# Tuning a nanobody against a MarR family regulator

A phenylalanine in one of the target's loops was the landmark of this site, surrounded by residues from the nanobody's framework and CDR3. The target was a MarR family winged helix-turn-helix transcriptional regulator from Hyphomicrobiales.

Target sequence: MKLTEPQARVLSYLARRKEDDGPPSGPEISKALGHPSYWAAGKLSSLERRGLVERLGTSFFGGNCYRITPAGRNALDKENAP

Starting nanobody: QVQLVETGGGLVQAGGSLRLSCAASGSISSITNMGWFRQAPGKEREFVATIRWRLDFTYYADSVKGRFTISRDNGKNMVYLQMHSLKPEDTAIYYCAAGRFNPRAPNPFTYYWGQGTQVTVSS

Modelled complex:
């Protein structure tokens, strides 16, 4: 199953995120990509169901935090292949 | 360990302004974000605002959006909460908080709390 363009944008952002900065929440991902705070939630739920991202729990300031999985990196590599 | 000390609380009339400060010390190099929570008498502690330590990201509770501004000065290890248009319902003890992330732990989030500073908004 291929990535939609918005899903690929979310995965690309997560792939660029440094571990030392901590995992981003849905609202953080949405804002970083230029969208309202609720924008990423559905995309993240879909990617999680496919095993492409993993949920790391709820930050105490709200929202689930997410990290890209090895499968997510592989899916992104296929999308970017020459 | 991280120590957090809040200052700047006090009594203010409705419509007024206050600026809270939080000084962080100790093992702060691994902190990923800081923020503010508040607790009114008889209520649960609630989120107010957060800021990433090294990234350009702030986030606010709906109840304070547009009235409060969180900011930081990493050179001084300080986080601030500038409060405008204060209402009696903003009356609470305000707590500074810091978050640390350890990806190798089963519970990867660790939180540190200050002692709190009282904000009282009279009508």
């Amino acid at each position: 199953m291929k990535l939609t363009e918005p899903q690929a944008r979310v995965l690309s952002y997560l792939a660029r995120r440094k571990e030392d900065d901590g995992p981003p929440s849905g609202p953080e991902i949405s804002k970083a990509l230029g969208h309202p705070s609720y924008w990423a939630a559905g995309k993240l739920s879909s990617l999680e169901r496919r095993g492409l991202v993993e949920r790391l729990g709820t930050s105490f300031f709200g929202g689930n935090c997410y990290r890209i999985t090895p499968a997510g990196r592989n899916a992104l590599d296929k999308e970017n292949a020459p | 360990q991280v120590q957090l000390v809040e200052t700047g609380g006090g009594l203010v009339q409705a419509g007024g302004s206050l600026r809270l400060s939080c000084a962080a010390s100790g093992s702060i190099s691994s902190i990923t974000n800081m923020g503010w929570f508040r607790q009114a008498p008889g209520k649960e502690r609630e989120f107010v605002a957060t800021i990433r330590w090294r990234l350009d990201f702030t986030y606010y509770a709906d109840s304070v959006k547009g009235r409060f501004t969180i900011s930081r000065d990493n050179g001084k290890n300080m986080v601030y909460l500038q409060m405008h248009s204060l209402k009696p319902e903003d009356t609470a003890i305000y707590y500074c908080a810091a978050g640390r992330f350890n990806p190798r732990a089963p519970n990867p989030f660790t939180y540190y709390w200050g002692q709190g500073t009282q904000v009282t908004v009279s009508s």

That landmark was target F60, next to F61. Elsewhere, the target's acidic D20, D21 and E28 faced CDR2. Numbering is sequential along each chain, with no antibody scheme, and all mutations were in the binder. Every structure and binding effect here was computed, and none was measured.

## Trial 1: N33A, F101S and Y111Q

Binder N33 touched target F61, F101 lay against target G22, P23 and L56, and Y111 met target F60. With these mutations, predicted affinity fell sharply. A33 and Q111 kept their partners, but S101 made only glancing contact and the binder shifted. Losing the ring at 101 was a plausible cause, though it was not isolated.

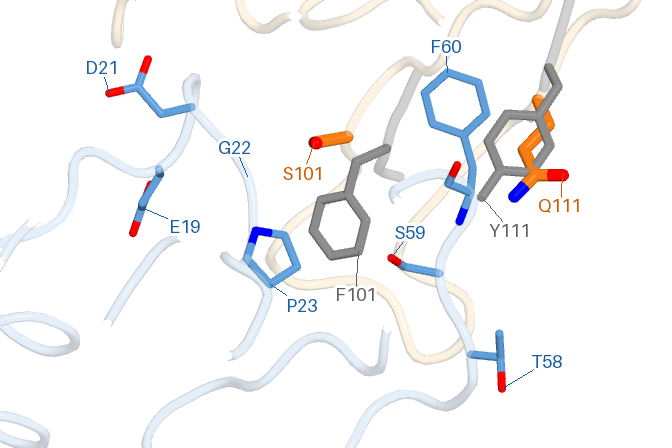
F101S and Y111Q near target G22, P23 and F60, with old side chains gray, new ones orange and target residues blue. These views use one predicted model apiece and draw its polar contacts as dashes; the text follows the consensus of the predictions, so the two can differ.

## Trial 2: R52Y and P103R

In CDR2, R52 formed a salt bridge with target E28 and hydrogen-bonded to the target backbone at D21 and P23. In CDR3, P103 touched target E19. The pair seemed strongly unfavorable to modelled binding. Y52 hydrogen-bonded to target E28 but lost the charge pairing and backbone bonds. A new salt bridge from R103 to target E19 apparently could not compensate.

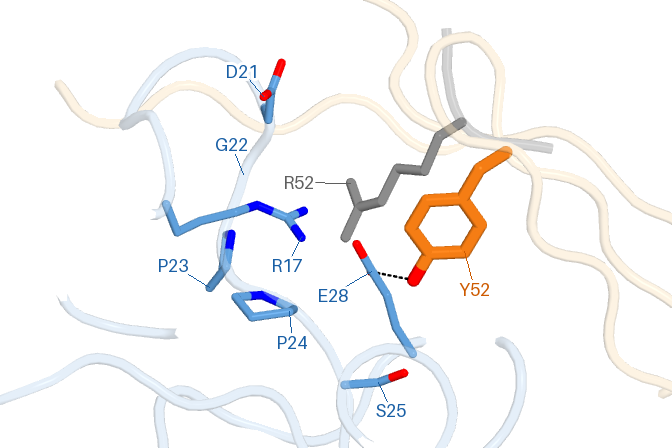
R52Y beside target D21, P23 and E28.

## Trial 3: R52W and L55H

R52 linked the target backbone to target E28, while nearby L55 rested on target R17 and D21. Predicted engagement was greatly reduced relative to the working design. The binder could not be placed reliably, so no contacts were available to explain the drop.

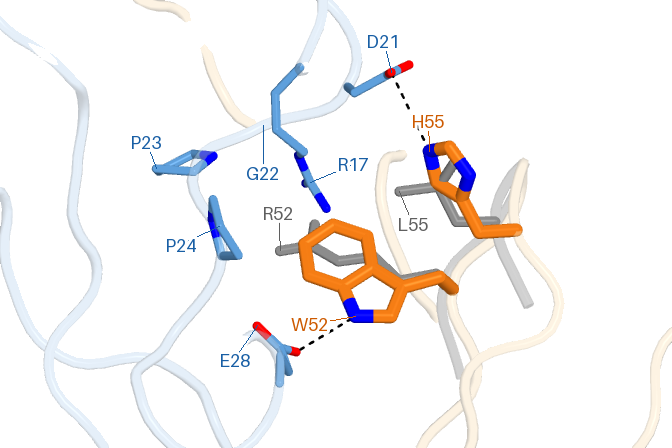
R52W and L55H with target R17, D21 and E28.

## Trial 4: R54Q, L55G and A97S

R54 bonded to the backbone of target D20 and paired with target D21, which L55 also touched. A97 in CDR3 sat against target F60. If adopted, these mutations were expected to weaken the hold. S97 kept its contact, but Q54 and G55 had no stable partners, suggesting that CDR2 had given up useful charge and packing.

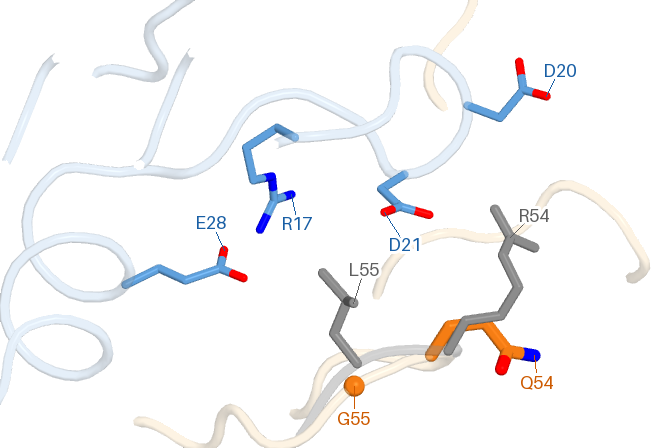
L55G and R54Q near target R17, D20 and D21.

## Trial 5: L55V, F57L and Y59F

Along CDR2, L55 touched target R17 and D21, F57 covered target P27, E28 and K31, and Y59 met target P27. These conservative swaps lowered predicted affinity. V55 only grazed target D21, L57 lost target P27, and binder R54 lost its salt bridge. F59 reached more of the helix, but probably too little to offset the smaller side chains.

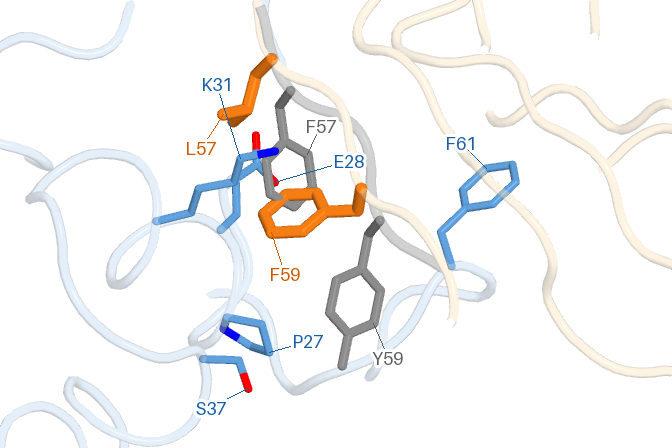
F57L and Y59F with target P27, E28 and K31.

## Trial 6: P103M and Y111F

In CDR3, P103 rested on target E19 and Y111 on target F60. The mutations seemed inconsequential for computed binding and were not kept. M103 merely brushed target R67, while F111 preserved the aromatic contact. Neither the proline nor the tyrosine hydroxyl appeared essential here.

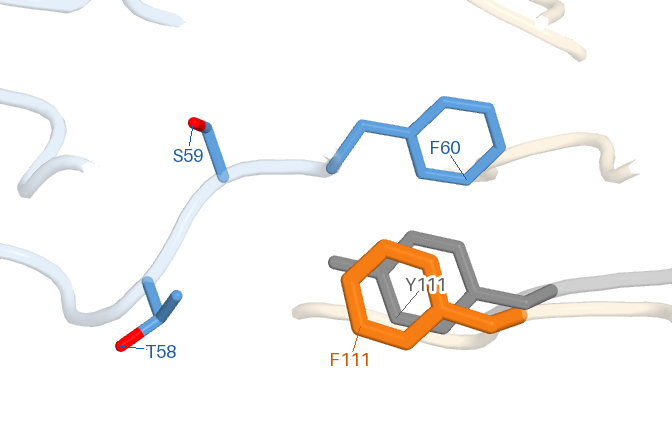
Y111F beside target T58, S59 and F60.

## Trial 7: F101Y

The ring of F101 in CDR3 lay across target G22, P23 and L56. The predicted effect of adding a hydroxyl was improved engagement, and F101Y entered the working design. Y101 retained that packing and added a hydrogen bond to target R67. The gain probably came from reaching a polar partner without sacrificing the ring's fit.

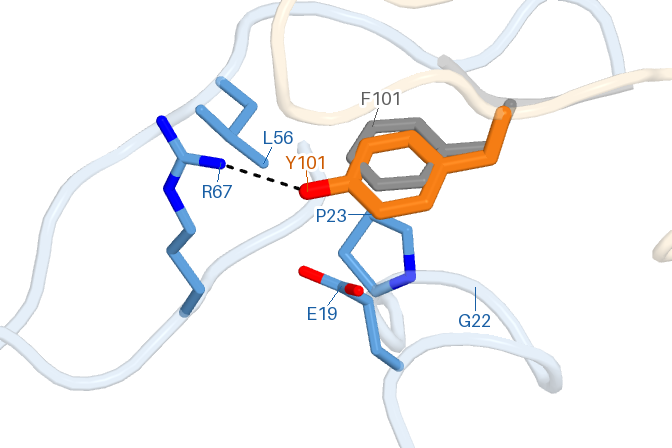
F101Y among target G22, P23, L56 and R67.

## Trial 8: R52F and P103T

R52 still held target E28 and the nearby backbone, and P103 touched target E19. Had this pair been adopted, the modelled hold would have been far weaker. No dependable binding geometry emerged. Phenylalanine offers neither arginine's charge nor its hydrogen bond donors, a possible but unconfirmed explanation.

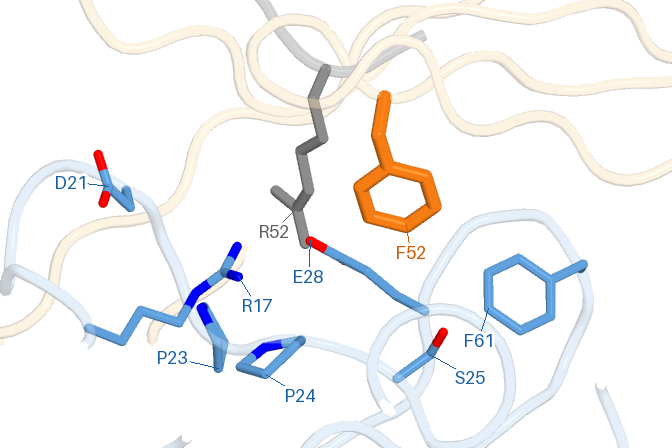
R52F near target D21, P23 and E28.

## Trial 9: N33E, G99M and N107P

N33 in CDR1 touched target F61. In CDR3, G99 only grazed that ring, and N107 had no regular partner. Through these mutations predicted affinity rose, and all three were carried forward.

E33 and M99 both packed against target S59 and F60, and E33 hydrogen-bonded to the latter's backbone. P107 still had no regular partner. Binder F57 and Y59 gained contact with target F61, although F57 left target P27 and R54 lost its salt bridge. The longer side chains probably enclosed the aromatic loop better, but no single mutation could be credited.

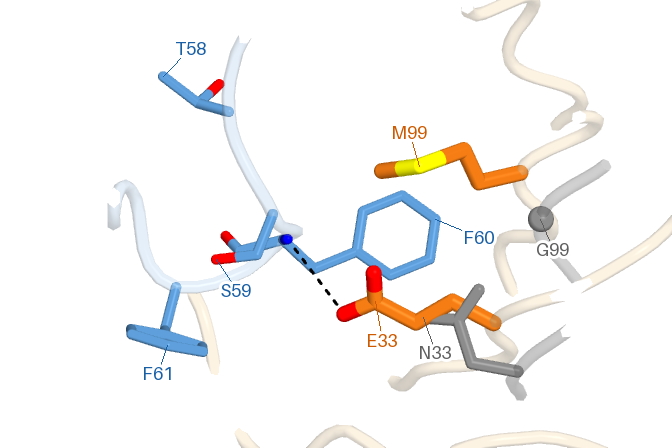
N33E and G99M with target S59, F60 and F61.

## Trial 10: L55T and P108K

At this point L55 touched target D21, and P108 in CDR3 touched target L56. The pair appeared favorable to predicted binding and joined the working design.

T55 kept its contact and added a hydrogen bond to target E28, while binder E33 gained one to target S59. K108 still met target L56, though near the like charge of target R67, and some other CDR3 contacts disappeared. A small hydroxyl-bearing residue may have suited the acidic patch better than leucine, but the mutations were not tested separately.

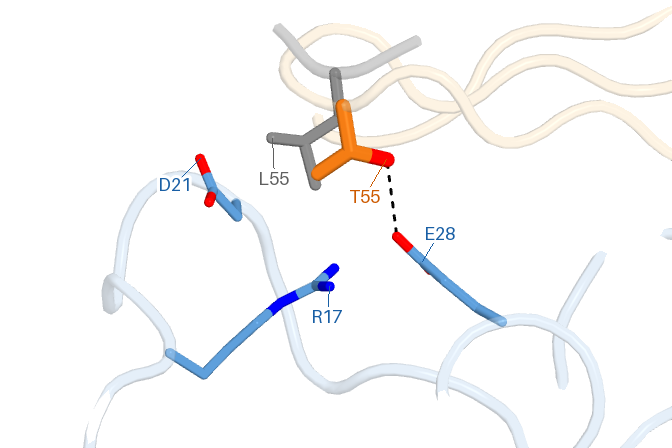
L55T beside target R17, D21 and E28.

## Trial 11: E33S and R52L

E33 hydrogen-bonded to target S59 and the F60 backbone, while R52 tied into the acidic patch. Computed engagement fell far below that of the working design. The model gave no trustworthy placement, so disruption of both polar networks was only a chemical guess.

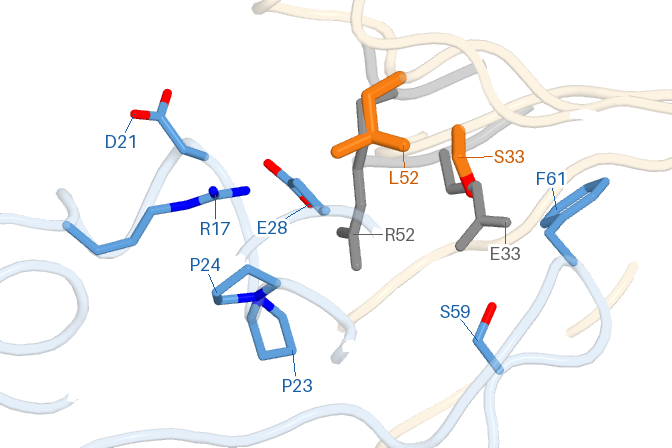
R52L and E33S near target D21, E28 and S59.

## Trial 12: R52L, Y59V and Y111V

R52 paired with target E28, Y59 touched target P27 and F61, and Y111 met target F60. With these replacements, the target was expected to be held much more weakly. L52 scarcely reached target E28 and made no backbone bonds. Both valines kept their phenylalanine contacts, though V59 lost target P27. The missing arginine network was likely the larger cost.

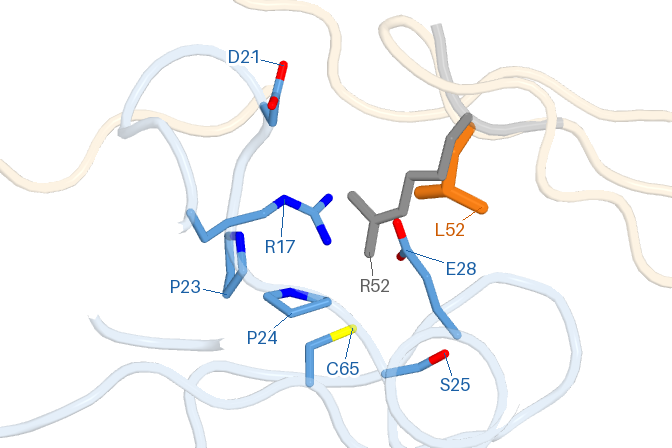
R52L with target D21, P23 and E28.

## Trial 13: E33R, M34Y and A98P

E33 bonded to target S59 and F60, while M34 and A98 only skimmed the latter. The change sent predicted affinity steeply down. R33 turned to target E28 and the P23 backbone, and Y34 and P98 had no lasting contacts. The new salt bridge may not have repaid leaving the aromatic loop, and the bulky tyrosine or rigid proline could also have strained the binder.

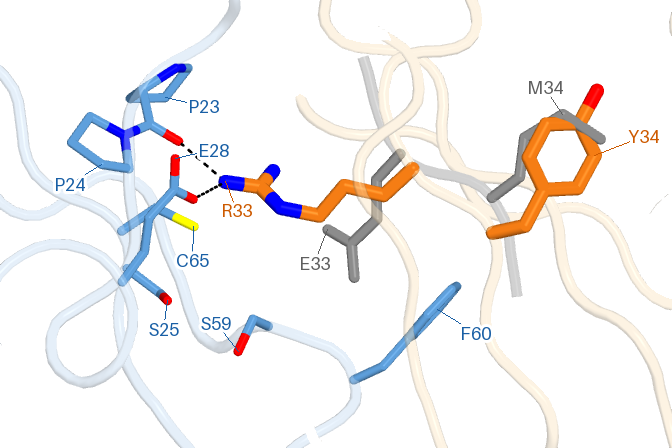
E33R and M34Y near target P23, E28, S59 and F60.

## Trial 14: F57H

F57 in CDR2 spanned target P27, E28 and F61. On its own, this mutation looked highly unfavorable to modelled binding. H57 made no stable contact, and binder E33 lost its hydrogen bonds to target S59 and F60. The smaller, more polar ring apparently could not bridge the helix and loop, with consequences reaching CDR1.

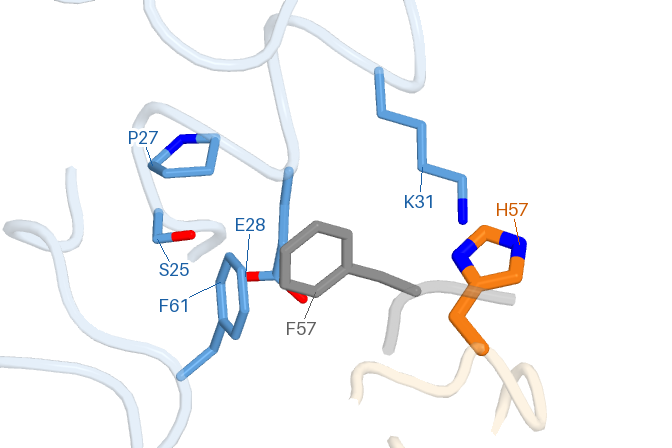
F57H beside target P27, E28 and F61.

## Trial 15: E33N, R52K and D56L

E33 held target S59 and F60, R52 bonded to target D21, P23 and E28, and D56 brushed target K31. The predicted effect on engagement was a large reduction. K52 kept the salt bridge but lost the backbone bond to target D21. N33 moved to target F61, and L56 found no partner. Charge alone may not have replaced arginine, although reverting position 33 could also explain the loss.

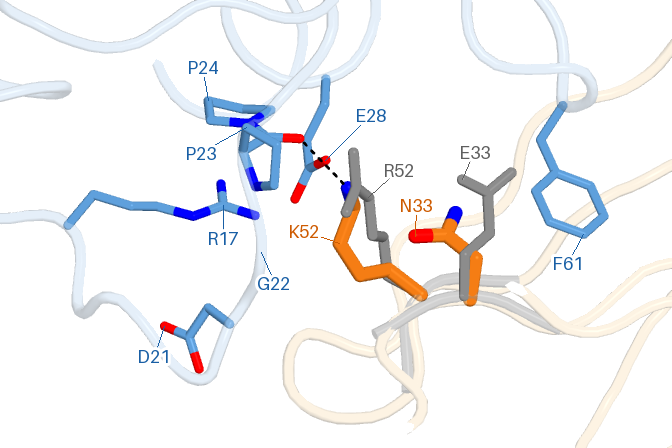
R52K and E33N with target D21, P23, E28 and F61.

## Trial 16: A98I and Y111R

In CDR3, A98 grazed target F60 and Y111 packed against it. Were these mutations adopted, the predicted hold would be about equally tight, so the working design stayed unchanged. I98 remained peripheral. R111 kept the packing and hydrogen-bonded to target T58 and S59, but binder E33 lost its own bond to target S59. Gains and losses may have cancelled.

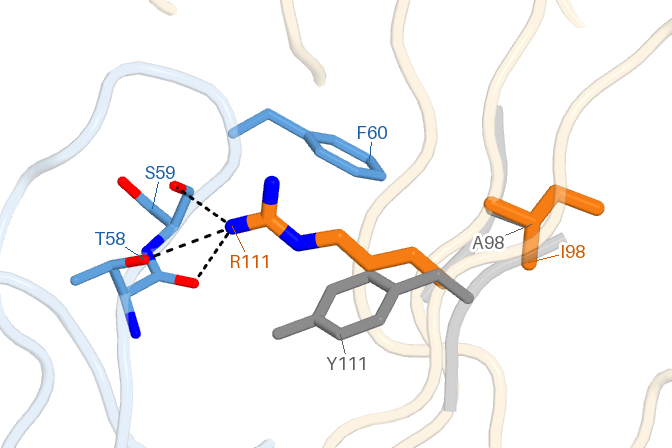
Y111R and A98I near target T58, S59 and F60.

## Trial 17: R52I, Y101V and Y111F

R52 engaged the acidic patch, Y101 contacted target G22, P23 and R67, and Y111 touched target F60. So modified, the binder had far lower computed affinity. I52 hardly reached the target, V101 kept only target P23, and F111 retained its packing. Since Y111F had been tolerated in trial 6, the other two mutations were the likelier causes.

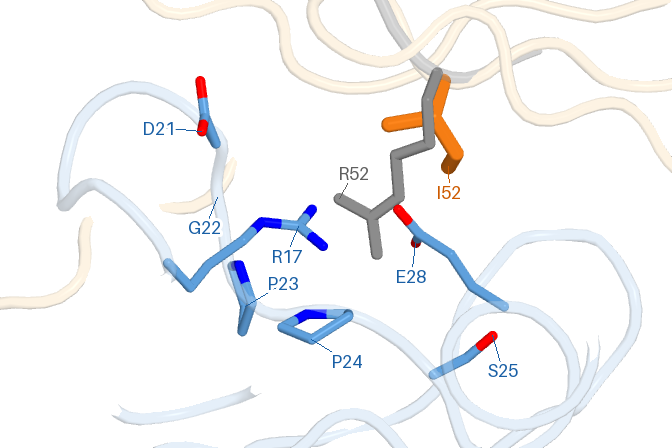
R52I among target R17, D21, P23 and E28.

## Trial 18: F57I and Y101H

F57 lay against target P27, E28 and F61, while Y101 covered target G22 and P23 and bonded to target R67. In the working design, this pair seemed severely unfavorable to predicted binding. I57 lost steady contact and H101 kept only target P23. Binder E33 and T55 each lost a hydrogen bond too. Both original rings probably helped seat the binder, though their shares could not be separated.

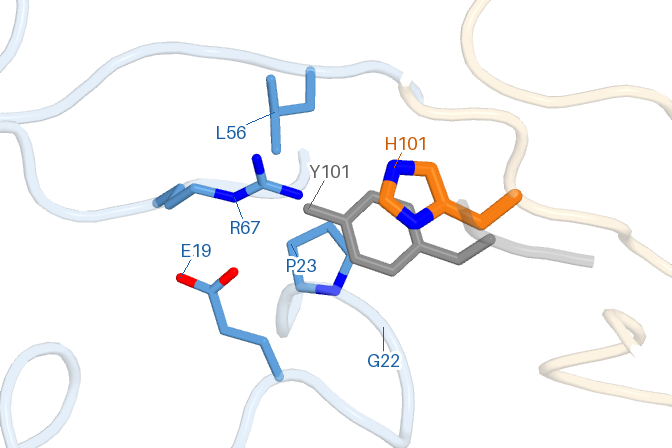
Y101H beside target G22, P23 and R67.

## The resulting design and what this target wants

The best design came from trial 10 and carried N33E, L55T, G99M, F101Y, N107P and P108K. It was predicted to bind far better than the start, with a confidently modelled interface.

Final sequence: QVQLVETGGGLVQAGGSLRLSCAASGSISSITEMGWFRQAPGKEREFVATIRWRTDFTYYADSVKGRFTISRDNGKNMVYLQMHSLKPEDTAIYYCAAMRYNPRAPPKFTYYWGQGTQVTVSS

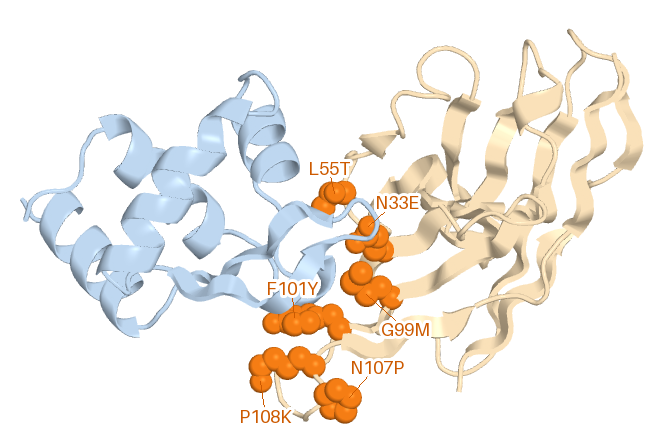
The final complex, with the target pale blue, the binder pale orange and side chains that differ from the start as orange spheres.

The predictions favored arginine at binder position 52, where it could pair with target E28 and bond to the backbone at once. Every trial replacing it did far worse, although each included other mutations. Single mutations gave cleaner support for phenylalanine at 57, bridging helix and loop, and tyrosine at 101, combining packing with a bond to target R67.

Around target F60 and F61, the favored design kept framework F37 and F47 and added glutamate at 33 and methionine at 99. At the acidic patch it placed threonine at 55. Those additions were supported only as parts of groups. Position 111 was more permissive, tolerating phenylalanine or arginine.

The predictions argued against shrinking the rings at 57 and 101, stripping contacts from 54 and 55 together, or counting on a new salt bridge to make up for lost backbone hydrogen bonds and packing.